# Minibinder substitutions against a GUN4-like protein

The target is a GUN4-like domain-containing protein from Cyanophyceae.

Target sequence: MVEEQIPPSPATPVRTAKQPTPTTQAVELKSEKGVDYLRLQDLLKMGEWKAADQETADQILKAMGKDSWWQIESKDLLNFPCADLKTLDQLWVKYSNGKWGFNVQKQIYVACGAKLDGKYPGNEIWREFCCRVGWRKGGSYLNYSDLTFNLKNSSAGECPTVCGVKGLLEGGLGRDGKGFLLFSRIQTCKL

Starting binder: MTPTERKIKYMMRVIAAHMDKYEITDVDQAADDVKKLVKEKGQNELTDEIVAEAARRYKEENA

Predicted starting complex, target first:
């Protein structure tokens, strides 16, 4: 971990392992399944957020060894390879300066009252979570095409979108593919 | 479970999510919407017959 980029105390924020701050250190691109994350890293470096979001979904499917999203079962998500999930999350956290990433989404999800117990938290909690991460506005869920992929003008946790607005019919998981189970897996992997 | 059964169960969840998203109470209307969306997205393995069976089962479970 690189040294603090912030001036000395008392302005230096406290940091924890569950809320990683951006770092200048390279992310180790590890995979338990032989997945190559170099393209995802390059897209994130360039700020190509929509393409990175699409690549993230594709690499998740590949890491589970599946050809189509309808093949995904709860056990696939709850047993998702920890090294791959760490690689994906660390890449998003690093290049979004800590604003986006699965860990950021999980923290907001729990803050909305969701449990990490492998169960759907109910529509009320899910709607609130989606509102906070920018997947629901004005009492309606957004379509994937409504997203602008603009880091500065986004909600915390808005990307990657595979667990929410990028549903089955958009080449992801969404609620209908039980994408919220990845937040349980984040906890299990101690990310 | 068979691939067909897995697709049907998956489509039941898609129908339920679609009904929630658009505040639709008519299951058959939601299924018709989902059939169109599946075709627009090129999801050829999720046939009209599979979506229709998912709608039928959804209605039975929520009768």
């Amino acid at each position: 971990m690189v040294e603090e980029q912030i001036p000395p105390s008392p302005a230096t924020p406290v940091r924890t392992a569950k809320q990683p701050t951006p770092t200048t250190q390279a992310v180790e691109l590890k995979s338990e399944k032989g997945v190559d994350y170099l393209r995802l890293q390059d897209l994130l470096k360039m700020g190509e957020w929509k393409a990175a979001d699409q690549e993230t979904a594709d690499q998740i499917l590949k890491a589970m060894g599946k050809d189509s999203w309808w093949q995904i079962e709860s056990k696939d998500l709850l047993n998702f390879p920890c090294a791959d999930l760490k690689t994906l999350d660390q890449l998003w956290v690093k290049y979004s300066n800590g604003k986006w990433g699965f860990n950021v989404q999980k923290q907001i999800y729990v803050a909305c009252g969701a449990k990490l117990d492998g169960k759907y938290p109910g529509n009320e909690i899910w709607r609130e979570f989606c509102c906070r991460v920018g997947w629901r506005k004005g009492g309606s869920y957004l379509n994937y095409s409504d997203l602008t992929f603009n880091l500065k003008n986004s909600s915390a946790g808005e990307c990657p979108t595979v667990c929410g607005v990028k549903g089955l019919l958009e080449g992801g998981l969404g609620r209908d593919g039980k994408g919220f189970l990845l937040f349980s897996r984040i906890q299990t992997c101690k990310l | 479970m068979t691939p067909t059964e897995r697709k049907i169960k998956y489509m039941m969840r898609v129908i339920a999510a679609h009904m929630d998203k658009y505040e639709i109470t008519d299951v058959d209307q939601a299924a018709d919407d989902v059939k169109k969306l599946v075709k627009e997205k090129g999801q050829n393995e999720l046939t009209d017959e599979i979506v229709a069976e998912a709608a039928r089962r959804y209605k039975e479970e929520n009768a």

Every structure and binding effect described here is computed, not measured.

## Helix 1 along target D176 and W70

The first mutant is R13Y. In binder helix 1, R13 lies against target D176 and hydrogen-bonds to its backbone. The predicted verdict is sharply reduced binding, so the starting design remains the reference. Tyrosine touches target D176 and hydrogen-bonds to K178, but the backbone bond disappears, along with several contacts elsewhere. Arginine's flexible, positive side chain probably suits this acidic spot better.

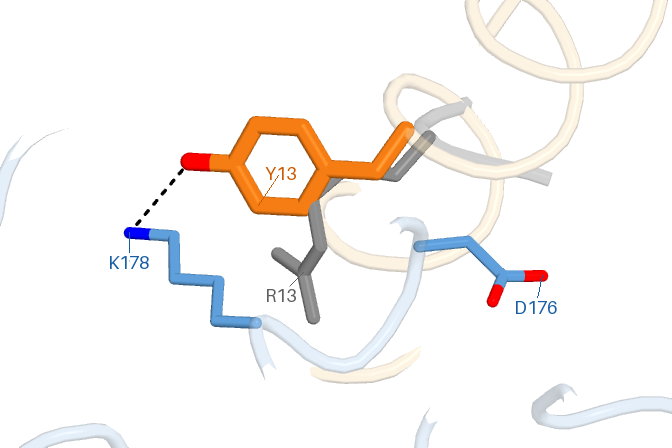
R13Y near target D176 and K178, with the old side chain gray, the new one orange and target residues blue. Throughout, dashed lines are the polar contacts of just the one model drawn; the discussion ignores those that don't recur across predictions.

Next is K7R/Y10F/D20T, all in helix 1. K7 and Y10 rest on target W70, Y10 also on L168, and D20 forms salt bridges with target R127 and R175. The binder ends up binding far worse in the model. R7 and F10 keep their packing, with F10 adding target L169, but neutral T20 loses both bridges, a plausible though unisolated cause.

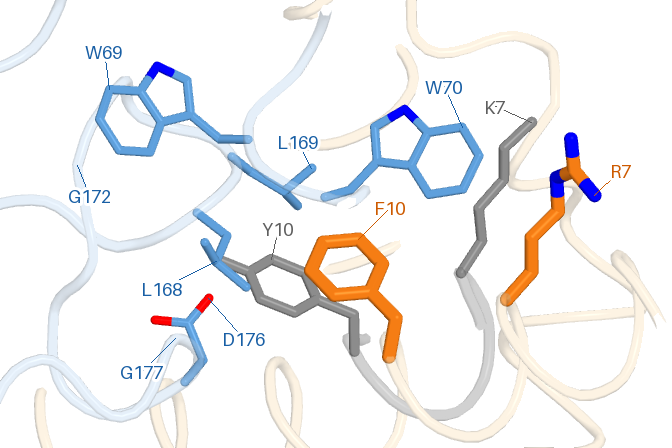
Y10F and K7R near target W70, L168 and L169.

Y10K replaces only the ring lying on target W70 and L168. Predicted binding strength is higher, and this mutant becomes the reference. Lysine preserves that packing while adding hydrogen bonds to the backbone of target W70 and I72 and a salt bridge with E73. Its hydrocarbon stem apparently stands in for the ring while its charged tip reaches polar partners.

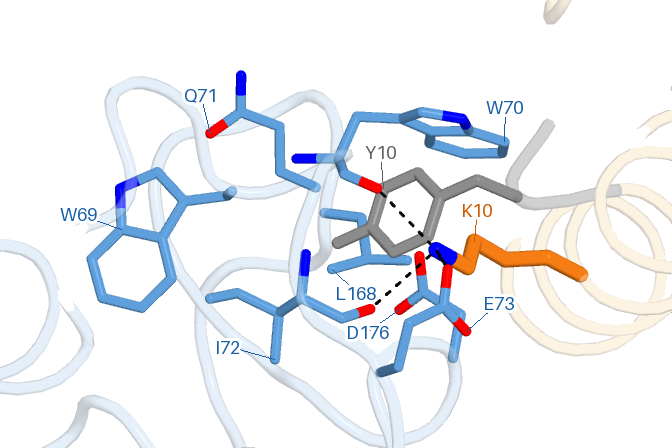
Y10K near target W70, I72, E73 and L168.

In R6Q/K7E/E45I, binder R6 starts against target E73, while K7 and loop residue E45 only graze target W70. The complex is expected to form about as readily, and the reference stays. E7 packs against target W70 and hydrogen-bonds to it, whereas Q6 and I45 make little contact. Gains and losses may cancel.

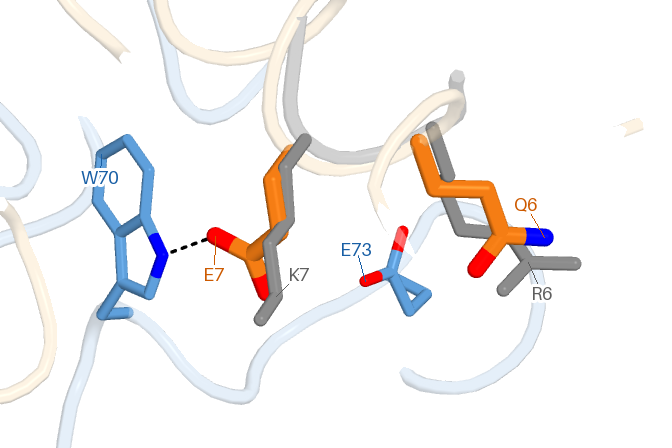
R6Q and K7E near target W70 and E73.

A16R/A17E/Y22S alters the later part of helix 1, where A16 brushes target R175, A17 rests on it, and Y22 skims target N143. The computed verdict is greatly weakened binding. R16 bridges to target D176 but approaches positive R175, E17 lies against negative D176, and S22 has no lasting contact. R13 also loses its backbone bond. Like charges may contribute to the decline.

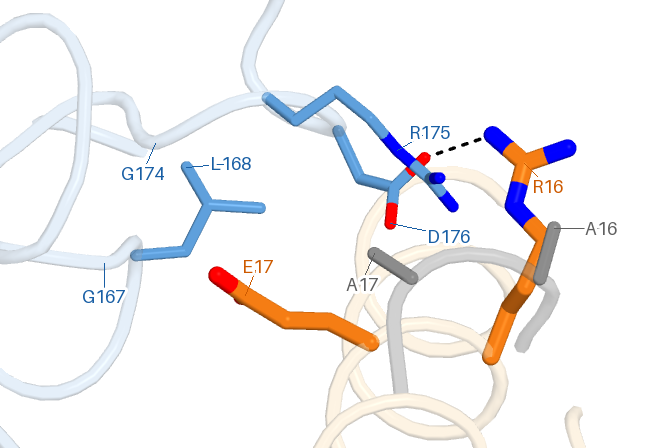
A17E and A16R near target R175 and D176.

## Helix 1 together with helix 2

T2S/K10Y/K35I restores tyrosine in place of the lysine that engages target W70, I72, E73 and L168. Binder T2, near the N-terminus, and K35, in helix 2, have no steady partners. The binder is predicted to end up binding much worse, with no reliable placement on the target. Losing lysine's polar bonds may contribute, but the starting design docks with Y10, so that is an incomplete explanation.

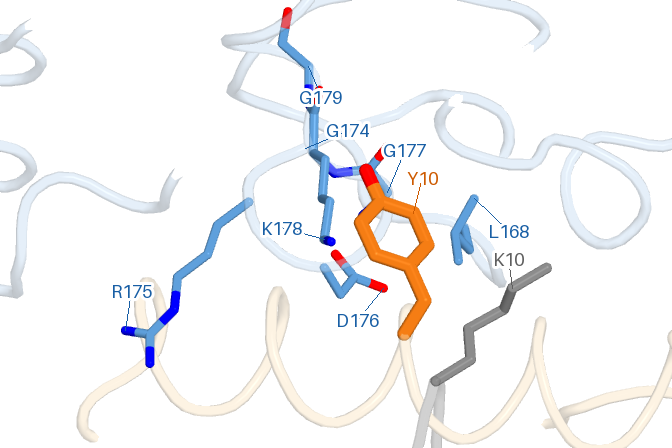
K10Y overlaid on the reference pose, near target L168, R175 and D176.

In R6K/K21Q/V38N, binder R6 contacts target E73, K21 lies on target Y141 and hydrogen-bonds to N143, and V38 in helix 2 grazes target L169. Modelled binding strength is far below the reference. The binder shifts: K6 scarcely reaches target E73, Q21 trades N143 for the K166 backbone, and N38 bonds to R175. These new bonds seem not to offset losses that include binder M11 against target W70.

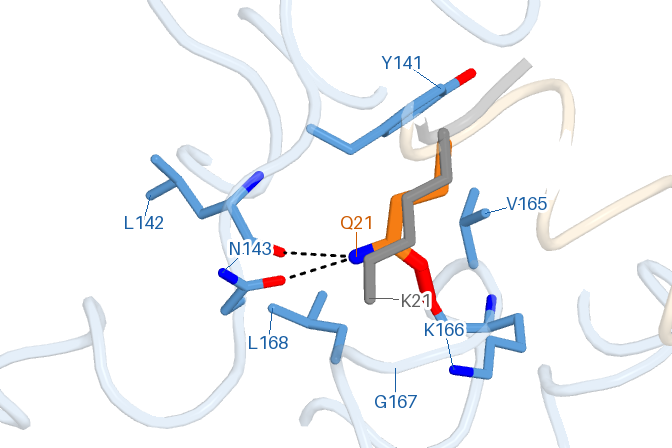
K21Q near target Y141, N143 and K166.

## The end of helix 1 and the adjoining loop

Y22H/E23P/L37T changes Y22, lightly touching target N143, loop residue E23, lightly touching target G139 and S140, and L37, which packs from helix 2 onto target L169. The complex is predicted to form far less readily, and its geometry is uncertain. Proline may strain the loop, or threonine may weaken the hydrophobic contact.

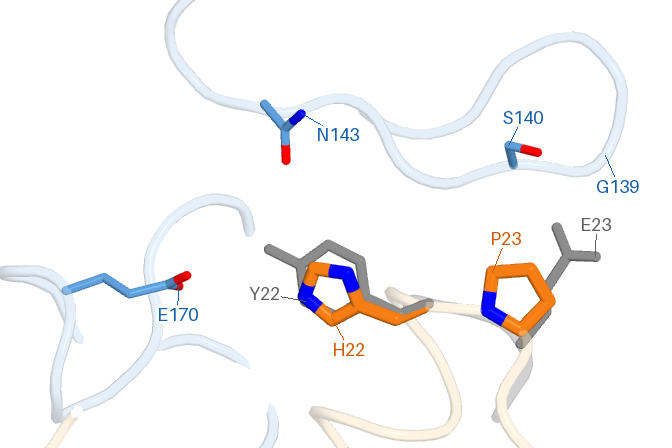
E23P and Y22H overlaid on the reference pose, near target G139, S140 and N143.

M11R/D20H/E23Q replaces that loop glutamate along with M11, which rests on target W70, and D20, which bridges to target R127 and R175 and hydrogen-bonds to Y141. The predicted verdict is a steep loss of binding, with no dependable pose. Removing two negative charges and adding a positive one may suit the target's arginines poorly, though the substitutions cannot be separated.

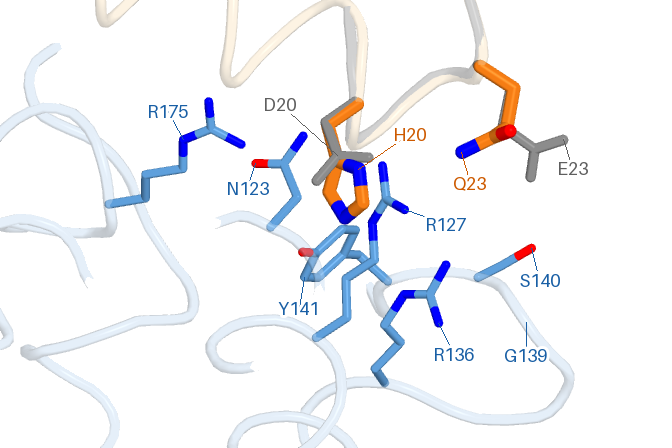
D20H and E23Q overlaid on the reference pose, near target R127, S140, Y141 and R175.

E23K reverses only the charge beside target G139 and S140. The binder ends up with much poorer predicted binding and no trustworthy pose. Glutamate's faint contacts do not explain this. Since proline and glutamine here also appear in much weaker mutants, its negative charge may matter, perhaps through nearby target R136.

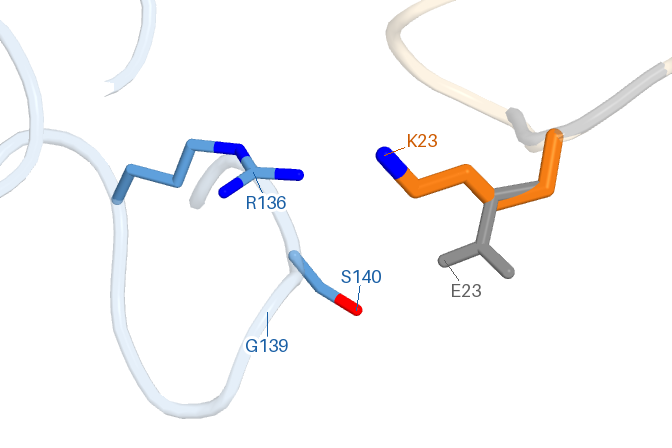
E23K overlaid on the reference pose, near target R136, G139 and S140.

D20R likewise reverses one charge, that of the aspartate paired with target R127 and R175. Computed binding strength falls well below the reference. Both bridges vanish, R20 sits close to target R175, and binder A17 loses its contact with R175. Repulsion has probably replaced attraction.

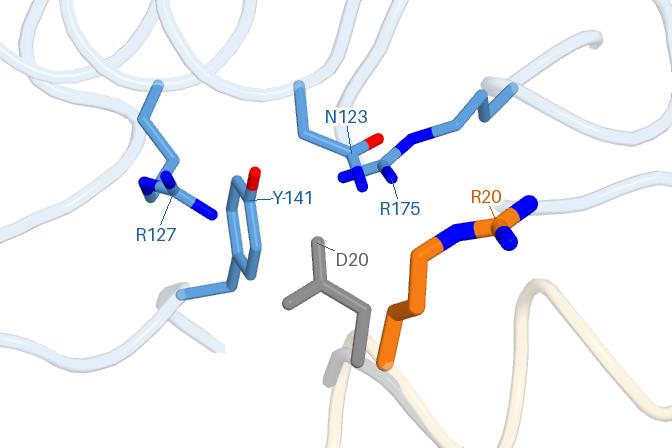
D20R near target R127, Y141 and R175.

## The contact face of helix 1 and its neighbors

In M11I/A17V/V38I, binder M11 rests on target W70, A17 on R175, and V38 only brushes L169. The complex is expected to form more readily, making this the reference, with K10 retained. I11 keeps target W70, V17 covers both R175 and D176, and I38 remains marginal. Binder K21 gains a bond to the target L142 backbone, while D20 loses its bond to Y141. Branched side chains may fit more snugly, but this mutant cannot divide the credit.

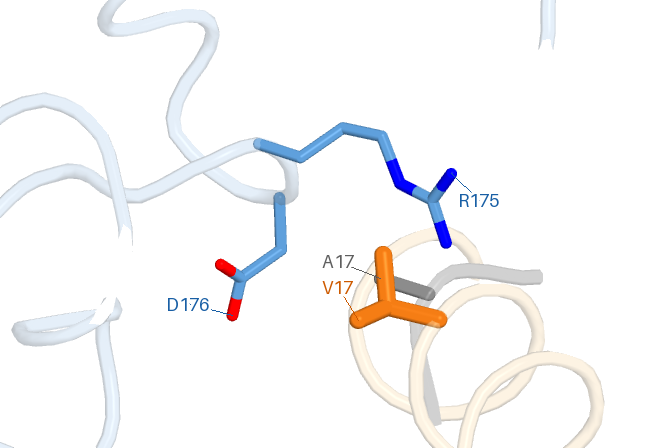
A17V near target R175 and D176.

R6A/K10A/V34P replaces R6, now touching target Q71 and bridging to E73, K10, which contacts target W70, I72 and L168, and V34, which skims target L169. The modelled verdict is severely reduced binding, without a credible pose. Alanine cannot supply the long side chains' bonds, and proline may disrupt helix 2.

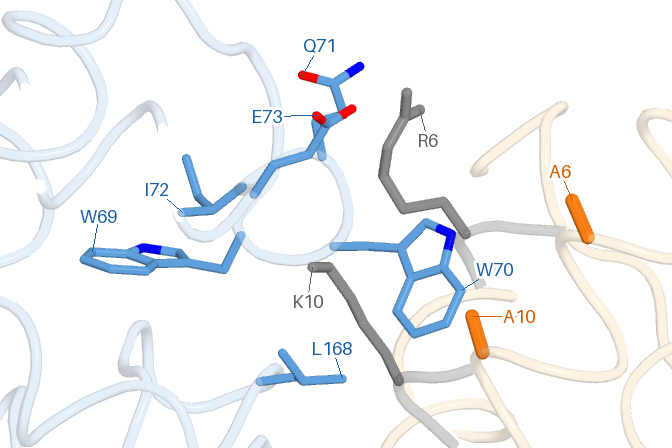
K10A and R6A overlaid on the reference pose, near target W70, I72, E73 and L168.

I11M returns the isoleucine on target W70 to methionine. The binder ends up binding far worse in the prediction. Its pose moves, M11 has no steady partner, and binder R6 and K7 lose packing on target Q71, E73 and W70. Methionine does reach that tryptophan in earlier designs, so the stiffer isoleucine seems important specifically alongside V17 and I38.

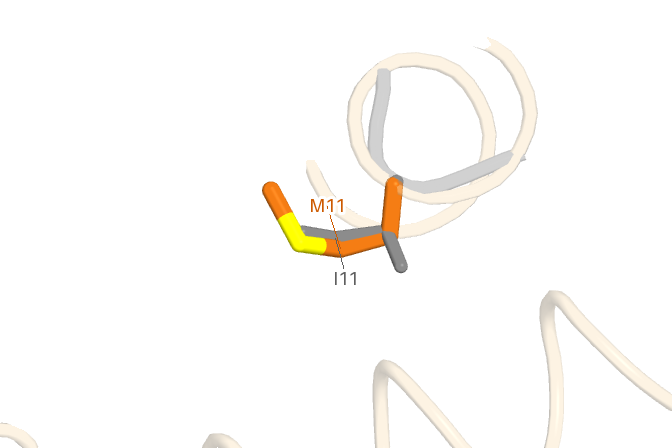
I11M, with the reference binder overlaid on the mutant's pose.

In V17I/I38L/Q43R, binder V17 covers target R175 and D176, I38 grazes L169, and loop residue Q43 hydrogen-bonds to target W70. Predicted binding strength is much lower, and no placement is convincing. Crowding at position 17 or loss of the glutamine bond could be responsible.

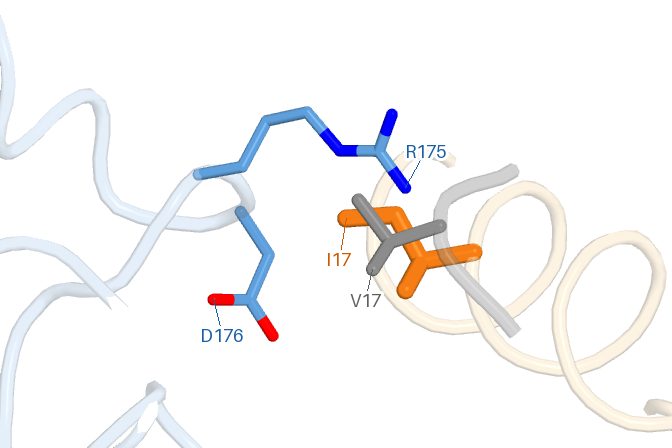
V17I near target R175 and D176.

## The loop after helix 2

L46I changes a loop leucine lying against target W70. The complex is computed to form much less readily, with its arrangement unresolved. The two residues are equally large and similarly hydrophobic, so branching closer to the backbone may distort the loop or spoil its fit.

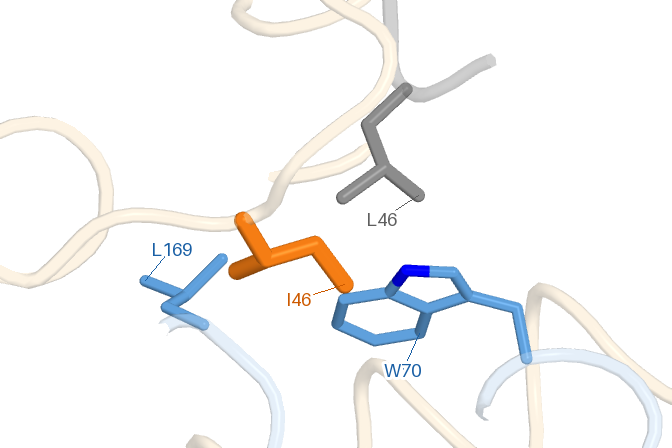
L46I overlaid on the reference pose, near target W70 and L169.

I11L/D20G/L46G replaces two residues touching target W70, I11 and L46, plus the aspartate bridging to target R127 and R175. The predicted verdict is heavily reduced binding. L11 still meets target W70, but neither glycine holds a contact, and binder R6 and K7 lose packing. Stripping side chains from both ends of the interface probably contributes.

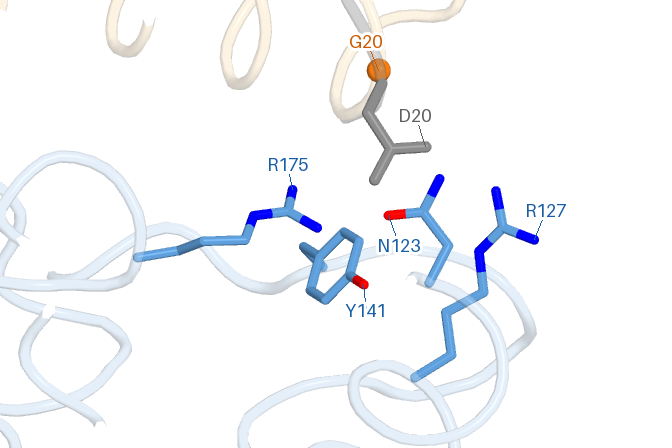
D20G near target R127, Y141 and R175.

## The whole interface

The best design carries Y10K/M11I/A17V/V38I. It is predicted to bind far better than the starting binder, with a confidently modelled interface.

Final binder: MTPTERKIKKIMRVIAVHMDKYEITDVDQAADDVKKLIKEKGQNELTDEIVAEAARRYKEENA

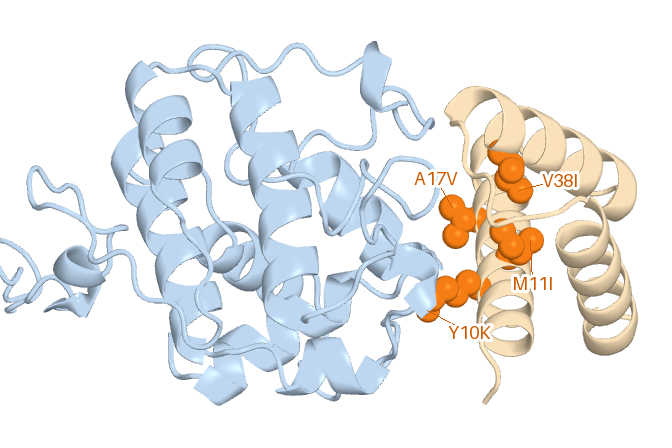
The final complex, with the target pale blue, the binder pale orange and side chains that differ from the start as orange spheres.

The predictions favor a binder that surrounds target W70 with well-shaped nonpolar groups: isoleucine at 11, leucine at 46 and the stem of lysine at 10, whose tip bonds to the target backbone. Binder V14 and L37 cover the neighboring target leucines, with V14 on L168 and both on L169. Positions 6, 7 and 45 appear more forgiving, at least when changed together.

Farther along helix 1, the models favor arginine at 13 against target D176, aspartate at 20 between target R127 and R175, and glutamate at 23 despite its sparse contacts. Valine at 17 and lysine at 21, beside target Y141 and N143, belong to the best combination but are never tested alone.

The predictions disfavor positive charge at binder positions 20 and 23, and tyrosine in place of R13. Even conservative hydrophobic swaps deserve caution around target W70, where I11M and L46I each cause a large predicted loss of binding.